# Editing a nanobody against a Wallemia ichthyophaga glutaredoxin domain-containing protein

The starting design is a 125-residue nanobody that sits against its target, a glutaredoxin domain-containing protein from Wallemia ichthyophaga, almost entirely through its CDR3 loop.

Target sequence: MSEAESFIDSMLSHHLIAVVVYSSIPACQAVLDNISLLQIRSKDLVILDLDEFDGEEATELRQYLYKITHRYDMPFVFFRGTDIPSVYGVDKGDFYFSELQQQLYRNGRQ

Starting design: QVQLVESGGGSVQAGGSLRLSCAASGYADLDRTMGWFRQAPGKEREGVAALRTGSGKTYYADSVKGRFTVSLDNAKNTVYLQMNSLKPEDTALYYCAASESPYLRSVAGFKPRYWGQGTQVTVSA

Residues are numbered sequentially along each chain, without an antibody numbering scheme. Binder P102 and Y103 cover a hydrophobic patch formed by target A4, F7, V46, F53 and L61. Binder E100, S101, G109, K111 and R113 hydrogen-bond along the target's acidic stretch from D49 to D54, while binder R105 forms salt bridges with target E57 and E60.

All structures and effects on binding here are computational predictions, not measurements. Each round edits the incumbent, the best design so far, and is compared with it.

## 1. S99V+G109N

Is S99V+G109N predicted to bind worse than the starting design?

Yes, far worse, and the variant cannot be placed reliably. In CDR3, S99 only grazes target E52, while G109 bonds backbone to backbone with target D54. Glycine may allow a close approach that a side chain obstructs, though either edit could be responsible.

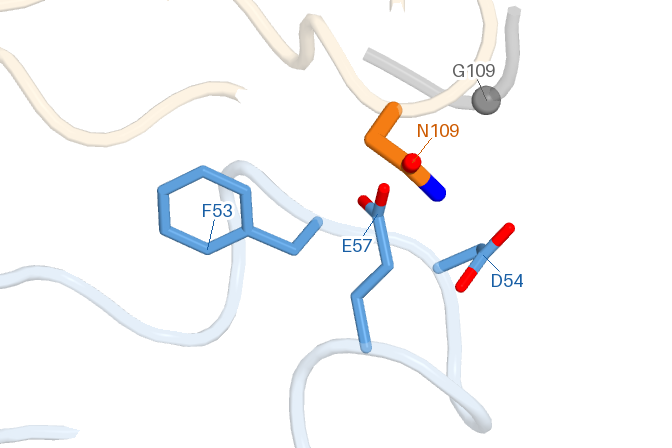
G109N overlaid on the earlier pose, with the old residue gray, the new one orange and target F53, D54 and E57 blue. Only one of the repeated predictions is pictured each time, with dashes for its possible hydrogen bonds; the discussion ignores those that don't recur across predictions.

## 2. D29H+Y103N

Where does D29H+Y103N stand against the incumbent in predicted binding?

Far behind, with no dependable pose. D29 in CDR1 merely brushes target S42, but Y103 lies against target A4, F7, F53 and L61. Small, polar asparagine would cover that hydrophobic patch poorly, making Y103N the likelier cause.

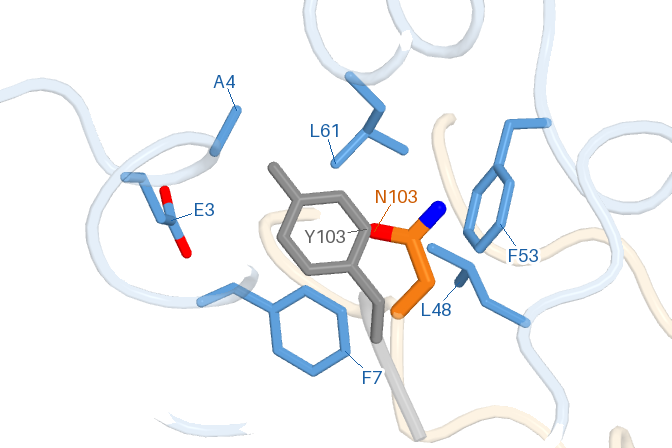
Y103N overlaid on the earlier pose, near target A4, F7, F53 and L61.

## 3. R105K+K111R

How should R105K+K111R rank against the incumbent in modelled binding?

Above it, and both CDR3 edits carry forward. K105 keeps the salt bridge to target E60 but gives up that to E57, which now hydrogen-bonds with binder S106. R111 retains the backbone bond to target E52 and also reaches F53. Arginine's flat guanidinium group suits an aromatic neighbour, but this round cannot credit either edit alone.

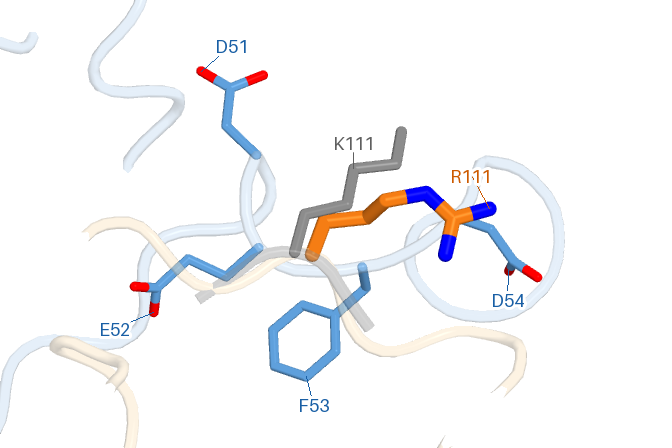
K111R beside target D51, E52, F53 and D54.

## 4. A108N+G109H

Is predicted binding for A108N+G109H better, worse or tied?

Much worse. Binder position 108 makes no lasting contact either way. H109 leans on target E57 in place of glycine's backbone bond to D54. The binder also loses the S106 bond to target E57 and the Y103 contact with target E3, so the added bulk may be displacing CDR3.

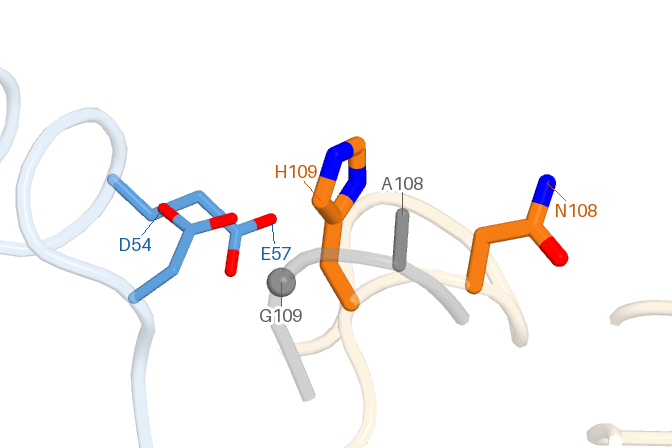
A108N+G109H with target D54 and E57.

## 5. E100F+R111K

How is E100F+R111K expected to change affinity?

It probably lowers it sharply. F100 adds packing against target D49, and binder L30 and S99 gain contacts too. However, binder positions 109, 111 and 113 lose backbone hydrogen bonds to target D54 or E52, which the packing apparently cannot replace. K111 makes its bond in the starting design, so suspicion leans toward E100F or the combination.

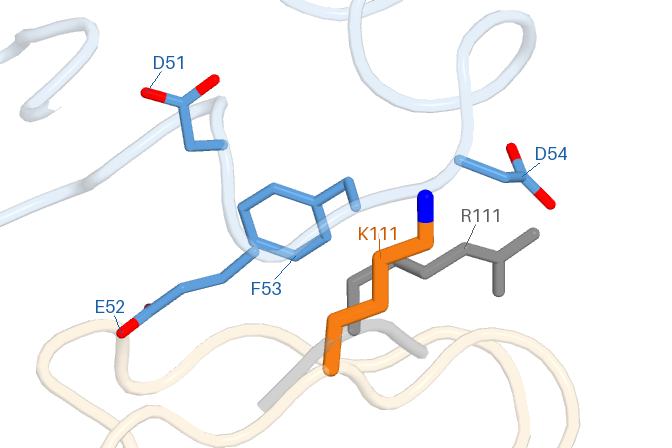
R111K beside target D51, E52, F53 and D54.

## 6. K57R+Y103W

Does K57R+Y103W give better predicted affinity than the incumbent has?

No, far poorer. Position 57 in CDR2 only skims target E3 with either residue. W103 keeps tyrosine's packing partners and hydrogen-bonds to target E57, but binder S106 loses its own bond there and binder R111 leaves target F53. The larger ring may disturb its neighbours, although K57R could contribute.

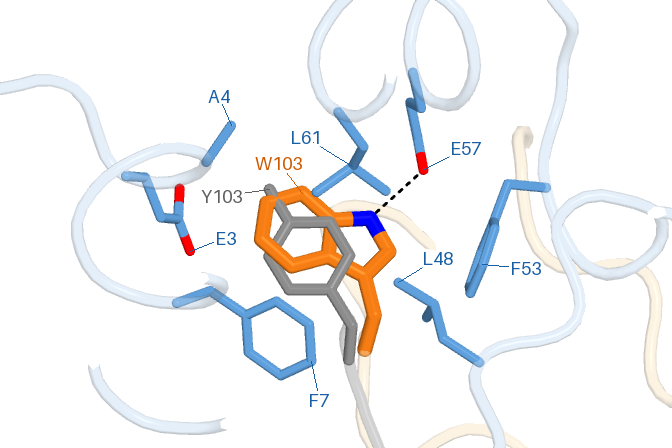
Y103W among target F7, F53, E57 and L61.

## 7. D31N

Is the D31N variant predicted to bind the target worse?

Yes, worse. This CDR1 edit removes a negative charge at a position with no persistent target contact before or after. A salt bridge even appears between binder R52 and target E3, so the contacts do not explain the decline.

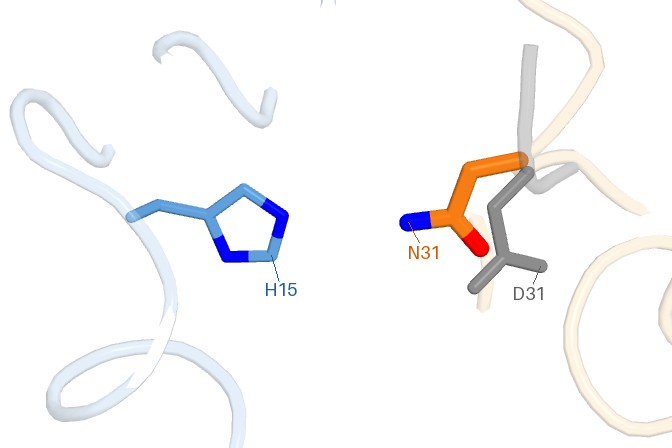
D31N shown with target H15.

## 8. S101N+Y103F

Where does S101N+Y103F stand relative to the incumbent in computed binding?

Far behind, and its placement is uncertain. Binder S101 fits against target L48 and F53 while hydrogen-bonding to E52 and the D49 backbone. Asparagine may be too large for that niche, and phenylalanine removes the hydroxyl of binder Y103. Either change could matter.

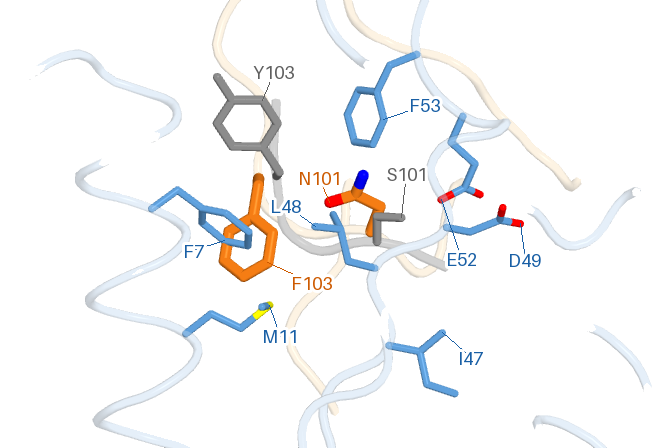
S101N+Y103F overlaid on the earlier pose, near target F7, L48, D49, E52 and F53.

## 9. S106N

How should S106N rank against the incumbent in predicted binding?

Far below it. In CDR3, S106 hydrogen-bonds to target E57, whereas N106 finds no steady partner, and binder Y103 slips off target E3. Asparagine can also donate hydrogen bonds, so serine's short reach and geometry seem to matter more than polarity alone.

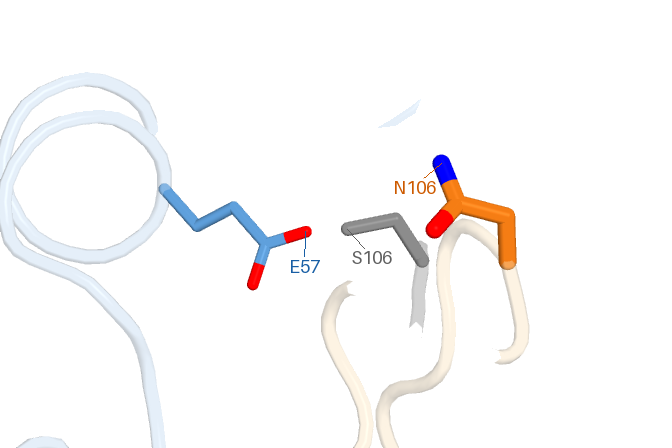
S106N beside target E57.

## 10. S101A+F110Q

Does S101A+F110Q come out better, worse or tied in modelled binding?

Far worse, with no reliable binding mode. Alanine lacks the hydroxyl that binder S101 offers to target D49 and E52, while F110 in CDR3 has only a glancing contact with target E52. Lost hydrogen bonding is a plausible cause, though polar glutamine might also unsettle the loop.

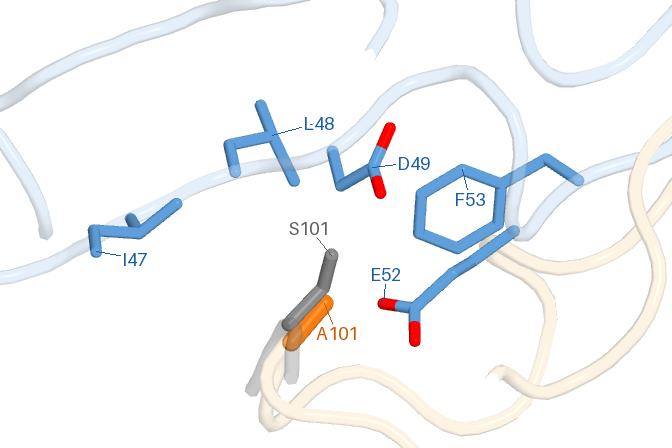
S101A overlaid on the earlier pose, near target L48, D49, E52 and F53.

## 11. F110L

What is F110L expected to do to affinity?

It probably leaves it about unchanged, and the edit is not kept. Where phenylalanine grazes target E52, leucine rests against target F53, and binder Y59 gains a hydrogen bond to target E3. An aromatic ring seems unnecessary here, and the extra contacts bring no clear benefit.

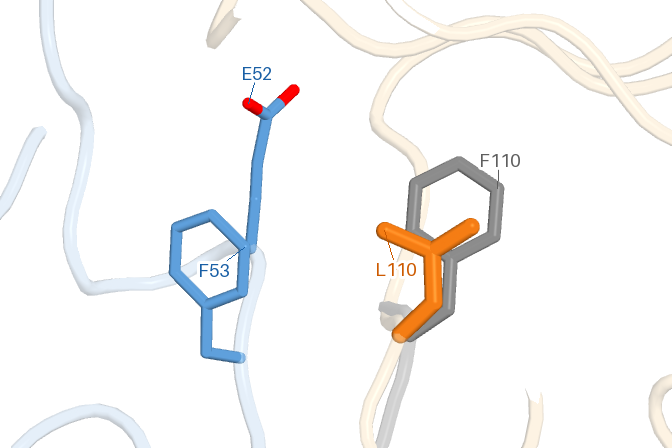
F110L beside target E52 and F53.

## 12. R52Y

Does R52Y give better computed affinity than the incumbent has?

No, much poorer, and no convincing pose emerges. R52 in CDR2 makes only faint contact with target F7, too little to explain the drop. Its flexibility, or its positive charge near an acidic target, may supply something that tyrosine cannot.

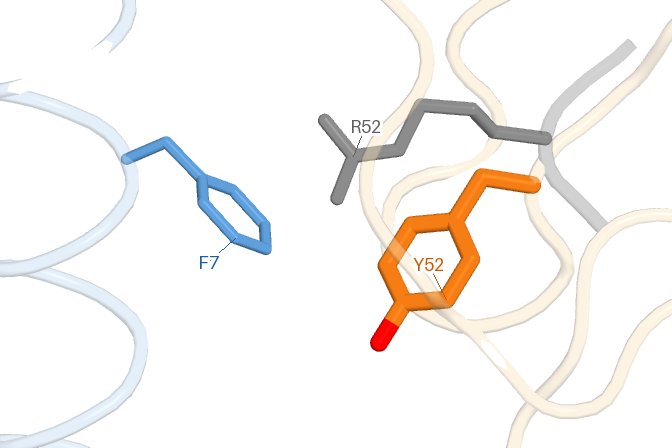
R52Y shown with target F7.

## 13. Y103F+K105R

Is Y103F+K105R expected to bind worse than the incumbent?

Yes, far worse, and the complex cannot be modelled with confidence. Binder K105 pairs with target E60, as arginine does in the starting design. That points toward Y103F, whose missing hydroxyl may matter where the target's hydrophobic patch meets acidic residues, though the edit is not tested alone.

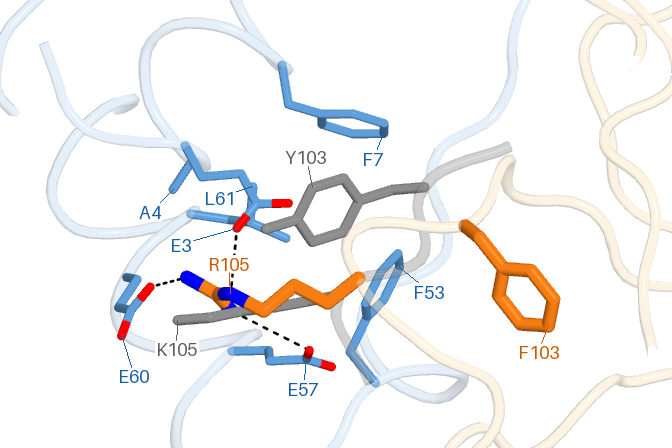
Y103F+K105R with target E3, F7, F53, E57 and E60.

## 14. Y103G+G109S

Where does Y103G+G109S fall relative to the incumbent in predicted binding?

Far behind, and the binder adopts a different pose. G103 has no ring to cover the hydrophobic patch and only brushes target E52 and F53. S109 loses glycine's backbone bond to target D54. Removing these anchors together plausibly explains the move.

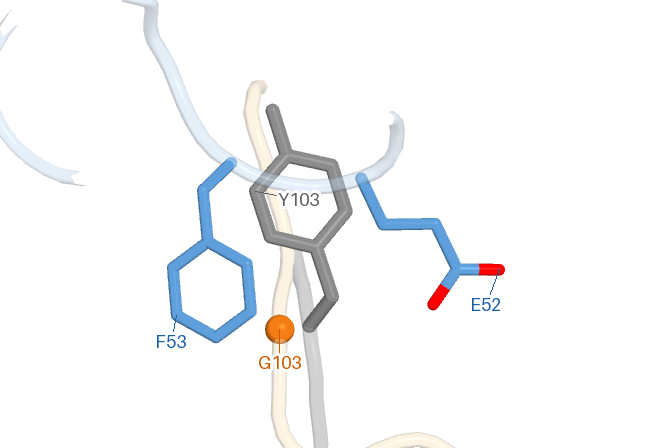
Y103G near target E52 and F53, with the old binder overlaid on the variant's pose.

## 15. R113V

How should R113V rank against the incumbent in computed binding?

Far below it, without a trustworthy pose. R113 in CDR3 forms a salt bridge with target D49 and a backbone hydrogen bond to target E52. Short, uncharged valine cannot replace the salt bridge, suggesting that this acidic stretch needs a long, positive partner.

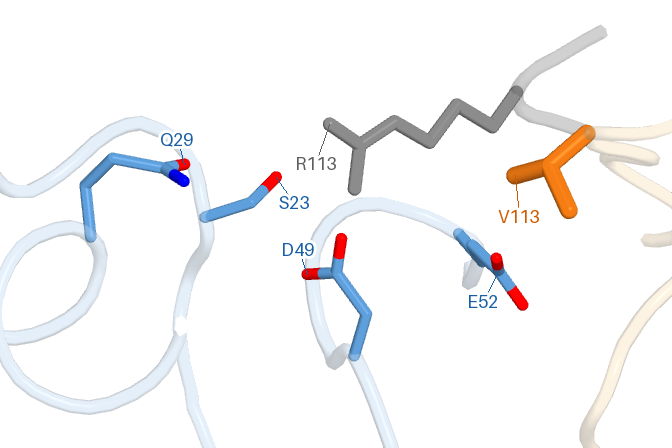
R113V with target S23, Q29, D49 and E52.

## 16. P102I+S106N

Is predicted binding for P102I+S106N better, worse or tied?

Much worse, and the binder's position is unresolved. P102 nestles against target F7 and V46, and its ring may stiffen CDR3. But S106N alone breaks the bond to target E57 and does badly in round 9, so the effect of isoleucine remains unknown.

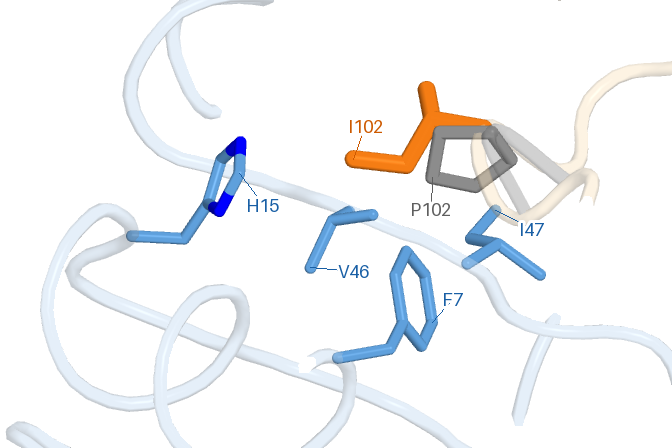
P102I with target F7, H15, V46 and I47.

## 17. S106V+R111L

How is S106V+R111L predicted to change affinity?

It probably lowers it greatly, and no clear docking emerges. Valine lacks the hydroxyl that binder S106 directs at target E57. Leucine removes the charge and reach of binder R111 beside target E52 and F53. Both nonpolar replacements seem ill suited to these acidic surroundings, but their effects cannot be separated.

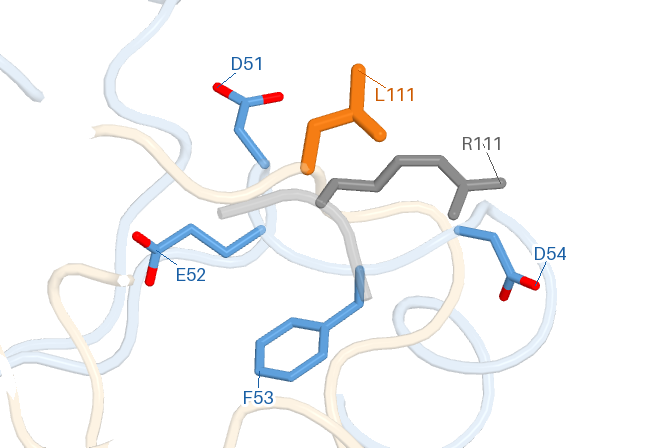
R111L overlaid on the earlier pose, near target D51, E52, F53 and D54.

## 18. Y59N

Does Y59N give better predicted affinity than the incumbent has?

Yes, better, and it becomes the incumbent. Y59 in CDR2 scarcely meets target E3, and N59 makes no lasting contact. The gains lie elsewhere: binder R52 settles against target F7, binder K105 reaches target E3, and binder S106 adds a backbone hydrogen bond to target E57. The smaller side chain may let the loops seat more closely.

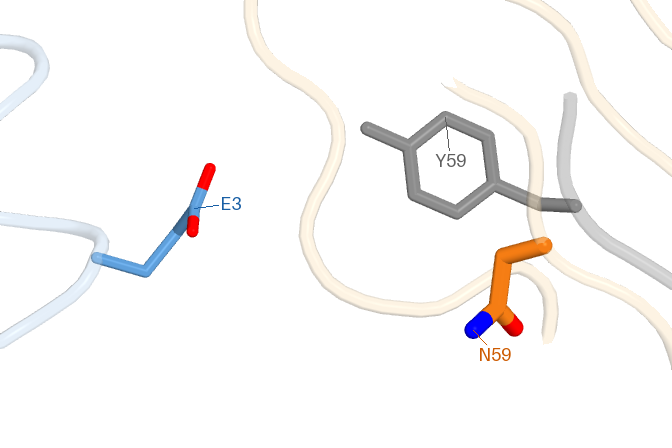
Y59N shown with target E3.

## 19. K105R

Is K105R predicted to bind worse than the new incumbent?

No, about equally, so lysine stays. R105 keeps the salt bridge to target E60 and adds one to E3. Meanwhile, binder Y103 leaves target E3, and binder R113 loses a salt bridge to target E52, perhaps cancelling the gain. The tie hints that K111R drives the improvement in round 3, although the background now differs.

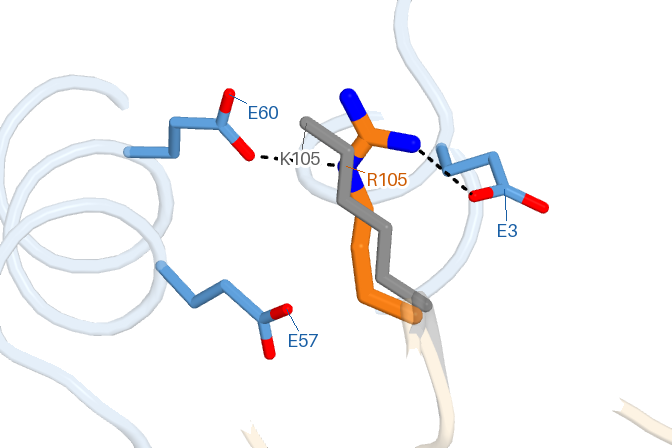
K105R among target E3, E57 and E60.

## The best design

The best design carries Y59N+R105K+K111R. It is predicted to bind far better than the starting design, and its interface is modelled with confidence.

Final sequence: QVQLVESGGGSVQAGGSLRLSCAASGYADLDRTMGWFRQAPGKEREGVAALRTGSGKTNYADSVKGRFTVSLDNAKNTVYLQMNSLKPEDTALYYCAASESPYLKSVAGFRPRYWGQGTQVTVSA

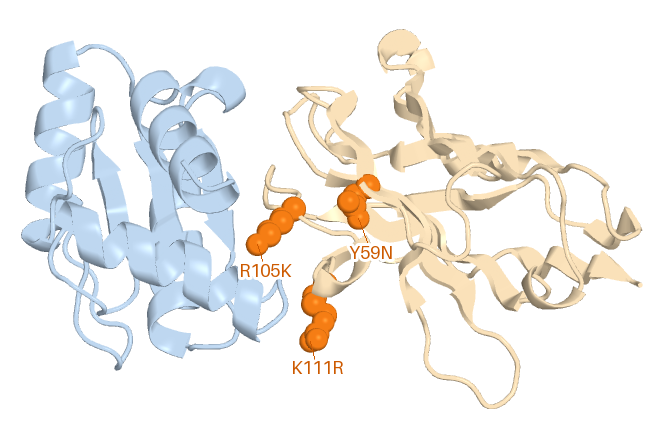
The final complex, with the target pale blue, the binder pale orange and the Y59N+R105K+K111R side chains as orange spheres.

## What this target wants

The predictions favor a CDR3 that covers the target's hydrophobic patch while hydrogen-bonding along its acidic border. For the patch around target F7, F53 and L61, they favor tyrosine at binder position 103, next to P102. Along the border, they favor the small hydroxyl side chains of binder S101 and S106, and glycine at 109 against target D54. Of these positions, only 106 is tested alone, so the other preferences are less certain.

They also favor positive side chains facing the target's acids: arginine at binder 113 for target D49 and E52, probably arginine at 111 for target E52 and F53, and either lysine or arginine at 105 for target E60. Binder position 110 accepts leucine or phenylalanine. In CDR2, arginine at 52 and asparagine at 59 each fare better than tyrosine, and in CDR1, aspartate at 31 fares better than asparagine.

The predictions argue against enlarging the small CDR3 residues, making its basic residues hydrophobic, or trading backbone hydrogen bonds for extra packing. They also warn against assuming that a residue with little target contact is free to change.